# A nanobody against an archaeal VapC9 protein

The target is a VapC9 PIN-like domain-containing protein from Archaea.

Target sequence: METNWTWNNPVIVMQRVIVDACGWVAVIEAGINIDKALMETFGSKNLALVPKVLEELESLNDKKLMIPMLVSKSESFIPSNVDSKHTDDLLFALSIEKGWPVLTVDTQLKRRLSQANQPWIEVIGNSHLRFVD

Starting nanobody, numbered sequentially rather than by an antibody scheme: QVQLVESGGGLVQAGGSLRLSCAASGFTLSNYTVGWYRQAPGKQRELVAAIMPYGLPAYADFVKGRFTISRGNAKNTVYLQMNSLSVEDTAVYYCATQSGFSVYESAFDYWGQGTQVTVSS

Predicted starting complex, target first:
């Protein structure tokens, strides 16, 4: 598989995975080792967390989601050039801005990403990840 | 009595550094999202950085790695380390808090008085 990223200088750009709340829930429920799975499927385990997603996960009030672990693996990003507070719009905007895949199982978001030629990562078989370009 | 007090502003030459402090009294700051906002003359107030519970920082895109937000647990204080300052960073910097995880300005319900940062060329 050839590199699909815009950077040609190995020093400059860190690749990340944008976390959708439903994607994280699916990873936790499947018992997936996220670091190992992301390194095997994408080649980077660095996560990007939009604050609205953290807000949504916290509102579920479920310690099984291991939110402190998600935070420890993430950096926060605030998408620019978007006039919306809806989570899907924020995730889509960040995806366009950075070219990073979104970890999600949301069919509507995946369709939108596909139409914009943006990649995503999904949980399949309740057991592993798949990178979709 | 609840207070937020900013300090550390001043005049600095381009390329220089400043560290802003936001000290809270009357409540425990580590339980809150703390944001630094700035407003230059004639411009809308804009987010610079925020630090959420769990210690997760968020930065505006224009920061570009130049600023670092952090908590000082023992001092009930949040810091903004500002490096590589330019004239475009000249503004009044405000510290603000909110109990949730939003970084939108309207969610911040308690604001300090602000501290002036002036970057000369």
């Amino acid at each position: 598989m050839e590199t699909n990223w815009t950077w040609n200088n190995p020093v400059i750009v860190m690749q990340r995975v944008i976390v959708d709340a439903c994607g994280w829930v699916a990873v936790i429920e499947a018992g997936i080792n996220i670091d190992k799975a992301l390194m095997e499927t994408f080649g980077s385990k660095n996560l990007a967390l939009v604050p609205k997603v953290l807000e949504e996960l916290e509102s579920l009030n479920d310690k099984k989601l291991m939110i402190p672990m998600l935070v420890s693996k993430s950096e926060s990003f605030i998408p620019s050039n978007v006039d919306s507070k809806h989570t899907d719009d924020l995730l889509f905007a960040l995806s366009i801005e950075k070219g990073w895949p979104v970890l999600t199982v949301d069919t509507q978001l995946k369709r939108r990403l596909s139409q914009a030629n943006q990649p995503w990562i999904e949980v399949i078989g309740n057991s592993h990840l798949r990178f979709v370009d | 009595q609840v207070q937020l007090v900013e300090s550390g502003g001043g005049l600095v030459q381009a390329g220089g550094s400043l560290r802003l402090s936001c000290a809270a009294s009357g409540f425990t700051l580590s339980n809150y999202t703390v944001g630094w906002y700035r407003q230059a003359p004639g411009k809308q107030r804009e987010l610079v950085a925020a630090i959420m519970p769990y210690g997760l920082p968020a930065y505006a895109d224009f920061v570009k790695g130049r600023f670092t937000i952090s908590r000082g647990n023992a001092k009930n204080t949040v810091y903004l380390q500002m490096n590589s300052l330019s004239v475009e960073d000249t503004a009044v910097y405000y510290c603000a808090t909110q109990s949730g995880f939003s970084v939108y300005e309207s969610a911040f319900d308690y604001w300090g008085q602000g501290t002036q940062v002036t970057v000369s060329s």

All structures and binding outcomes here are computed predictions, not measurements.

## Position 104 in CDR3

Problem 1. What does the binder mutation Y104F do?

Solution. It is predicted to be neutral, so the starting nanobody remains the working design. Both rings lie against target K85, and phenylalanine also reaches target L90. The tyrosine hydroxyl appears to contribute little.

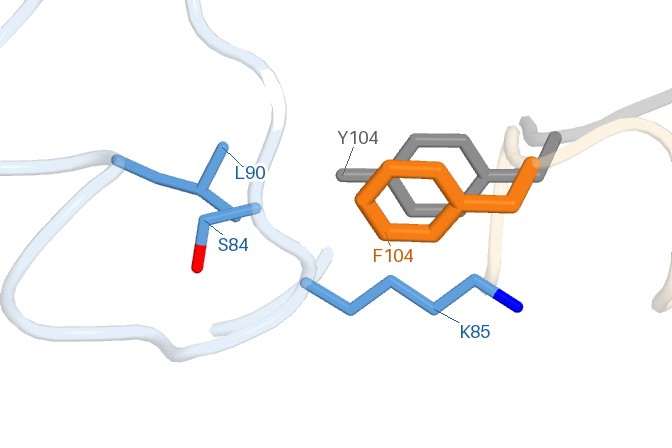
Y104F near target S84, K85 and L90, with the old side chain gray, the new one orange and target residues blue. In every panel, a dashed line is a polar contact in that particular model; the description keeps to bonds found in a majority of the models.

## The CDR2 surface

Problem 2. How does Y54G, in the binder's CDR2, fare?

Solution. This design is predicted to bind worse. Y54 hydrogen-bonds to target E58 and rests against E58, I67, P68 and V71. The glycine variant cannot be placed reliably, but it has no side chain to supply those contacts.

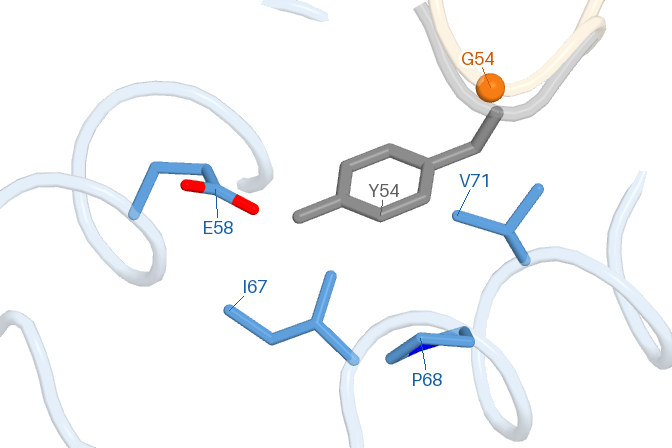
Y54G overlaid on the earlier pose, with target E58, I67, P68 and V71.

Problem 3. What about a larger ring, Y54W?

Solution. Predicted affinity falls, and Y54 stays. No dependable binding geometry emerges. Tryptophan lacks the hydroxyl suited to target E58 and may fit poorly beside I67, P68 and V71.

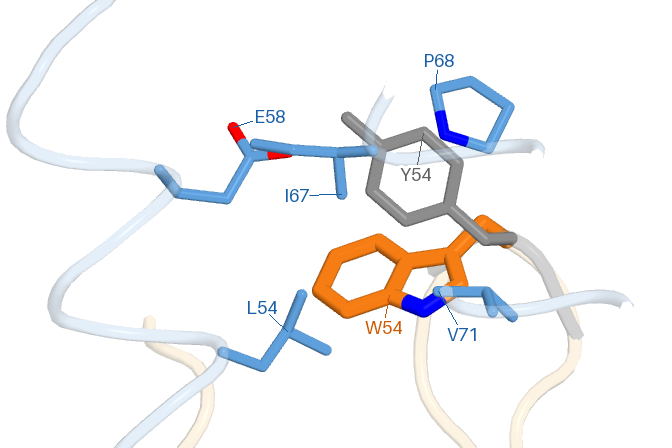
Y54W overlaid on the earlier pose, with target L54, E58, I67, P68 and V71.

Problem 4. What happens when L56V and A58T are combined?

Solution. The pair is predicted to be deleterious and is dropped. Binder L56 contacts target V71 and S76, while binder A58 meets target I78. Valine shortens one side chain and threonine makes the other polar. Either could be responsible, and the new contacts are uncertain.

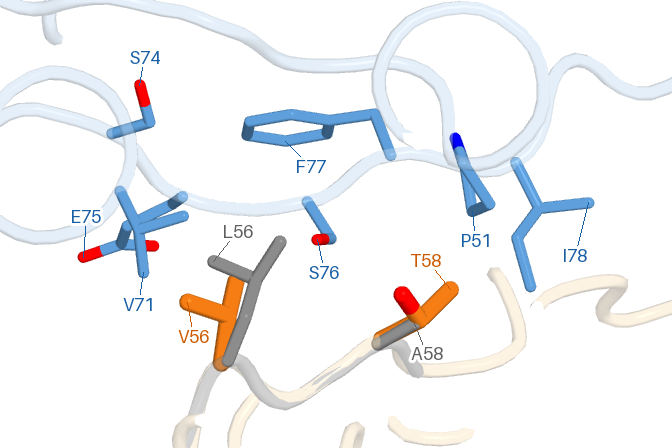
L56V and A58T overlaid on the earlier pose, with target residues including V71, S76 and I78.

Problem 5. How does A58G affect the working design?

Solution. It lowers predicted affinity. The modelled complex is unreliable, but glycine removes the methyl group that touches target I78, probably sacrificing hydrophobic packing.

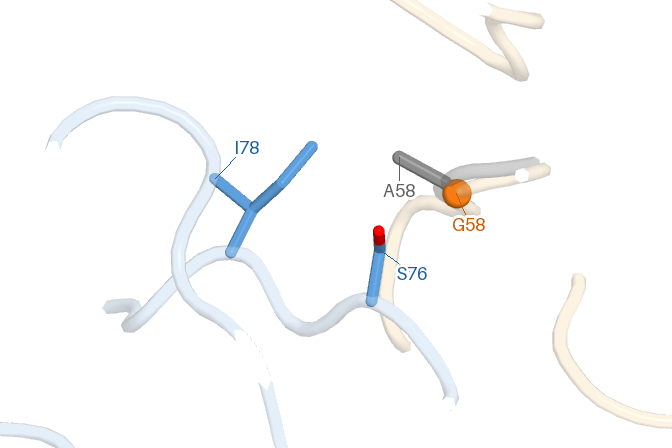
A58G overlaid on the earlier pose, with target S76 and I78.

Problem 6. What follows from P57T, next door in CDR2?

Solution. The design is predicted to bind worse, with no well-defined pose. The backbone of P57 hydrogen-bonds to target S76, and the proline ring may hold it in a suitable shape.

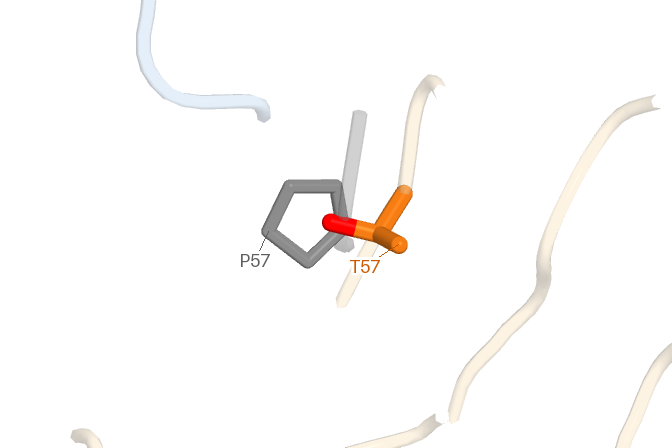
P57T, with no target residue near enough to draw.

Problem 7. How does the smaller, nonpolar replacement P57A compare?

Solution. It too is predicted to be deleterious, so P57 stays. Its placement is again uncertain. Losses with both replacements suggest that proline's rigidity supports the backbone bond to target S76.

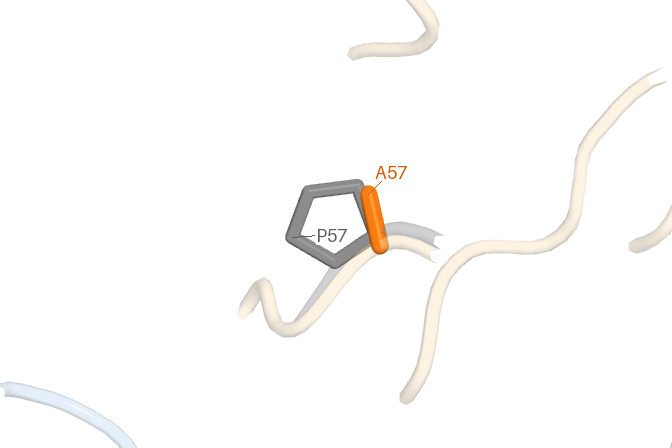
P57A overlaid on the earlier pose, with no target residue near enough to draw.

Problem 8. What is the effect of A58V?

Solution. Predicted affinity rises, and this becomes the working design. V58 keeps the contact with target I78 and adds target P51, although binder V103 loses touch with I78. The branched hydrocarbon probably fills this nonpolar space more fully than alanine.

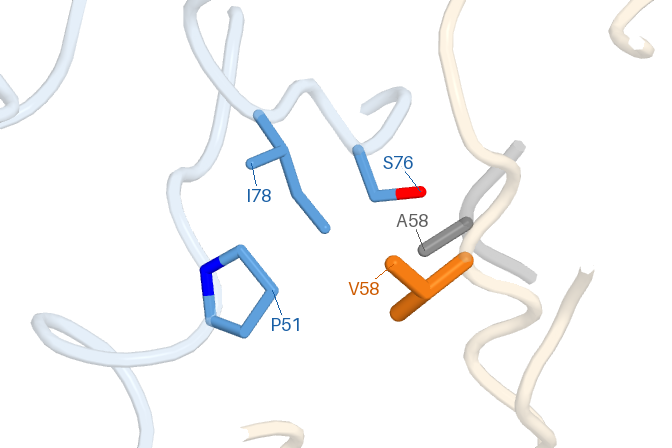
A58V with target P51, S76 and I78.

Problem 9. With V58 in place, what do L56Y and P57T do together?

Solution. The design is predicted to bind far worse, and neither mutation is kept. Its contacts cannot be assigned reliably. Tyrosine may crowd target V71 and S76, where leucine sits, while threonine may loosen the backbone bonded to S76. P57T alone is already unfavorable in an earlier design, so the share due to L56Y is unknown.

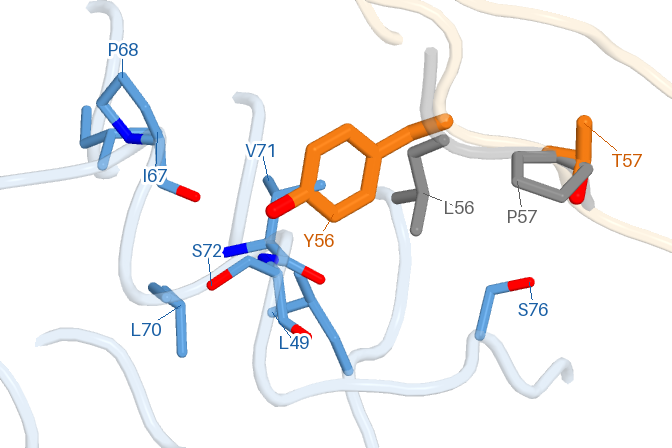
L56Y and P57T overlaid on the earlier pose, with target residues including L49, V71 and S76.

## CDR3 and CDR1

Problem 10. What does an acidic side chain in CDR3, Y104D, do?

Solution. The mutation is predicted to be beneficial and is carried forward. In the working design with V58, Y104 leans on target L90. Aspartate instead lies against target K85 and forms a salt bridge with it, suggesting that charge pairing is worth more here than aromatic packing.

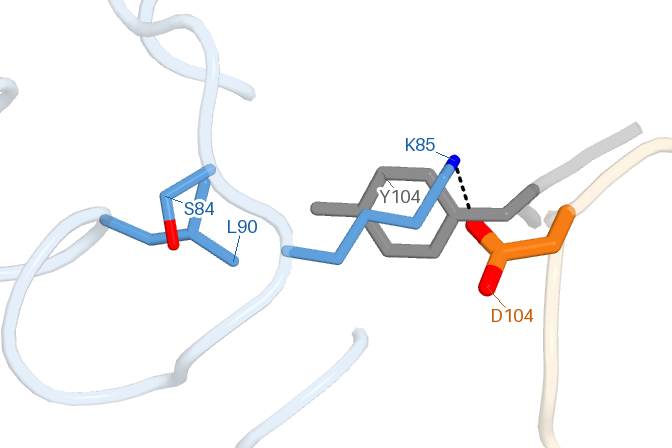
Y104D with target S84, K85 and L90.

Problem 11. How do Y32R in CDR1 and D104E in CDR3 fare together?

Solution. This design is predicted to bind better, and both mutations enter the working design. E104 preserves the packing and salt bridge with target K85, perhaps reaching it more comfortably. Neither residue at binder position 32 touches the target consistently. The contacts do not explain the gain, and neither mutation can be credited alone.

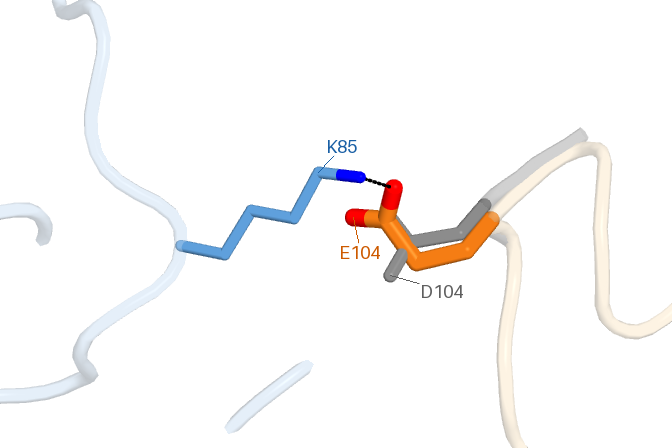
D104E with target K85.

Problem 12. What happens with S102Y in CDR3?

Solution. Predicted affinity falls sharply. Serine only grazes target E55, whereas tyrosine hydrogen-bonds to target K52. However, binder M52 loses target L54, and binder V58 loses target P51 and I78. The bulky ring seems to shift the interface, costing more than its new bond provides.

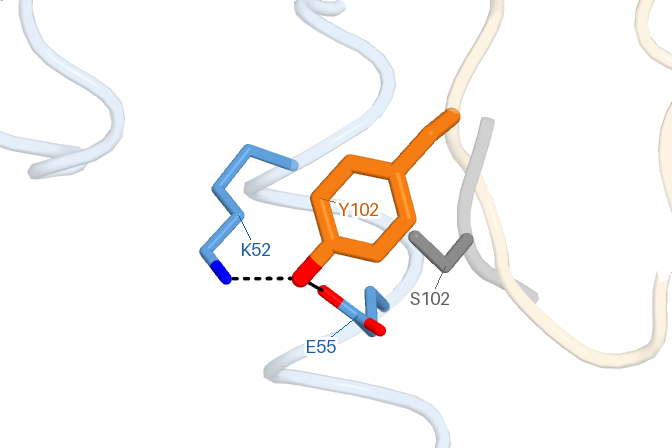
S102Y with target K52 and E55.

Problem 13. And with S102H?

Solution. The design is predicted to bind worse, so S102 stays. Like serine, histidine scarcely meets target E55. Binder V103 gains target I78, and binder D61 is no longer near the like-charged target E97. But binder M52 and V58 lose target L54 and P51, respectively, so disturbed CDR2 packing is again a plausible cause.

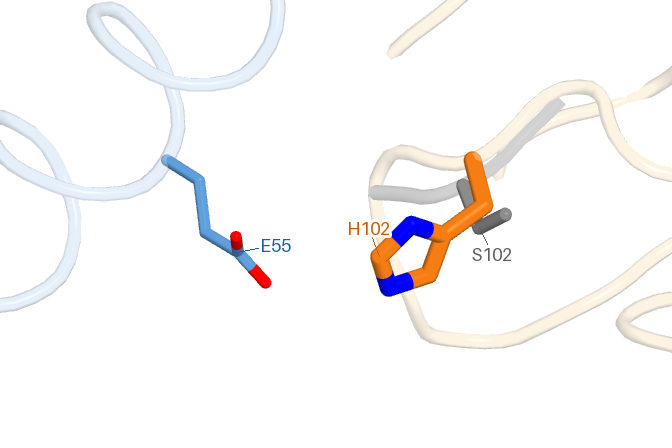
S102H with target E55, the old binder overlaid on the new pose.

## Side chains across CDR2 and CDR3

Problem 14. How does the working design respond to Y54A in CDR2?

Solution. The mutation is predicted to be strongly deleterious and is discarded. No trustworthy pose results. A methyl group cannot hydrogen-bond to target E58 and is probably too short to cover I67, P68 and V71 as tyrosine does.

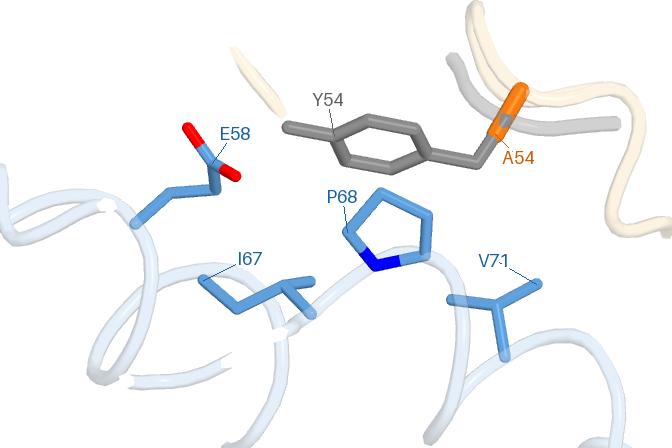
Y54A overlaid on the earlier pose, with target E58, I67, P68 and V71.

Problem 15. What does swapping isomers, L56I, do?

Solution. Predicted affinity drops steeply, and L56 is retained. Leucine here nestles against target L49, V71 and S76, while the isoleucine variant's placement is unresolved. Both residues are hydrophobic, so shape probably matters: isoleucine branches closer to the backbone, as valine does.

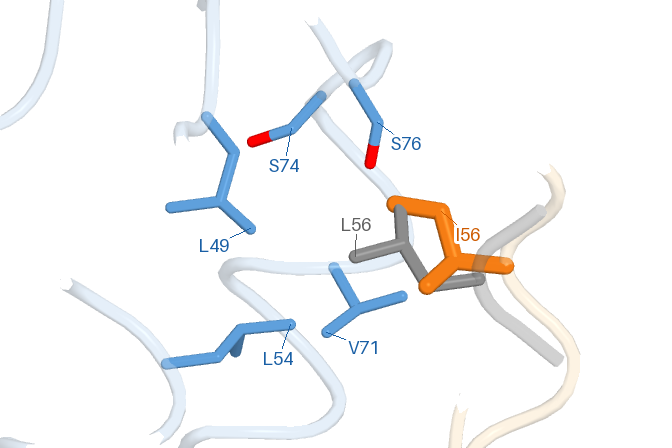
L56I with target L49, L54, V71, S74 and S76.

Problem 16. What is the effect of V103L in CDR3?

Solution. It is predicted to be beneficial and joins the working design. Both side chains contact target P51. The longer leucine may cover the proline ring more snugly, though the unchanged partner leaves the reason open.

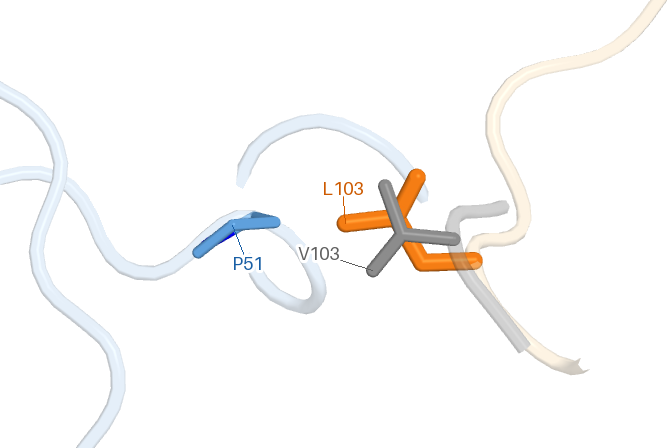
V103L with target P51.

Problem 17. How does E104W in CDR3 fare?

Solution. The design is predicted to bind far worse, so E104 stays. Tryptophan still rests against target K85 but cannot form the salt bridge, which supports a preference for negative charge here.

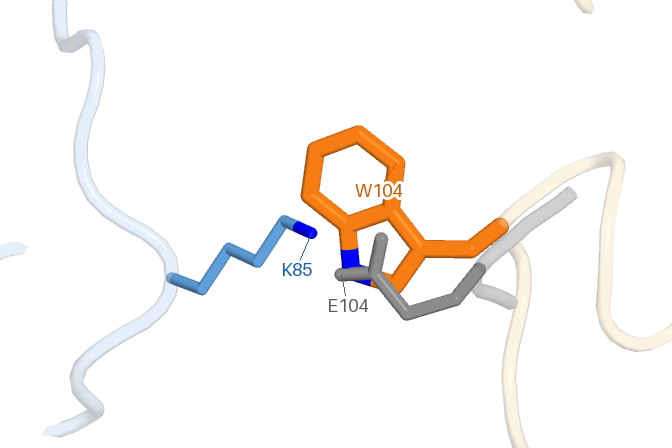
E104W with target K85.

## The whole interface

The best design carries Y32R, A58V, V103L and Y104E. It is predicted to bind far better than the start, with a confidently modelled interface.

Final sequence: QVQLVESGGGLVQAGGSLRLSCAASGFTLSNRTVGWYRQAPGKQRELVAAIMPYGLPVYADFVKGRFTISRGNAKNTVYLQMNSLSVEDTAVYYCATQSGFSLEESAFDYWGQGTQVTVSS

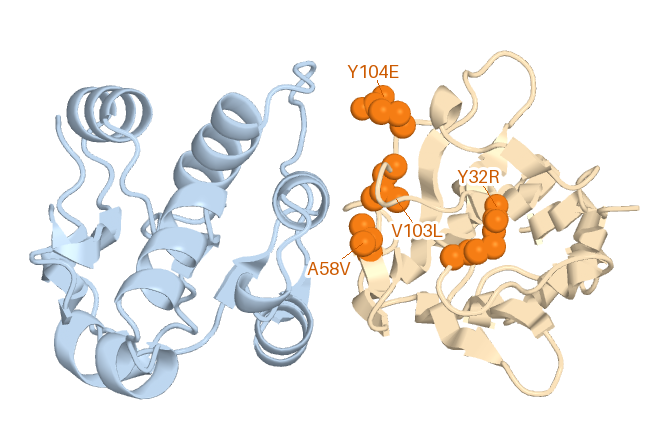
The final complex, with the target pale blue, the binder pale orange and side chains that differ from the start as orange spheres.

In CDR2, the predictions favor a close fit: tyrosine at 54 for target E58, I67, P68 and V71, leucine at 56 against target V71 and S76, proline at 57 with its backbone bonded to that S76, and valine at 58 against target P51 and I78.

In CDR3, they favor a small residue at 102, leucine at 103 on target P51, and an acidic residue at 104 paired with target K85. Binder M52 and F101 also pack along the target helix containing L54, and binder D61 hydrogen-bonds to target S80, but these positions are untested.

The predictions argue against shrinking or enlarging binder Y54, reshaping L56, replacing P57, stripping the side chain from 58, putting a ring at 102, or giving up the negative charge at 104.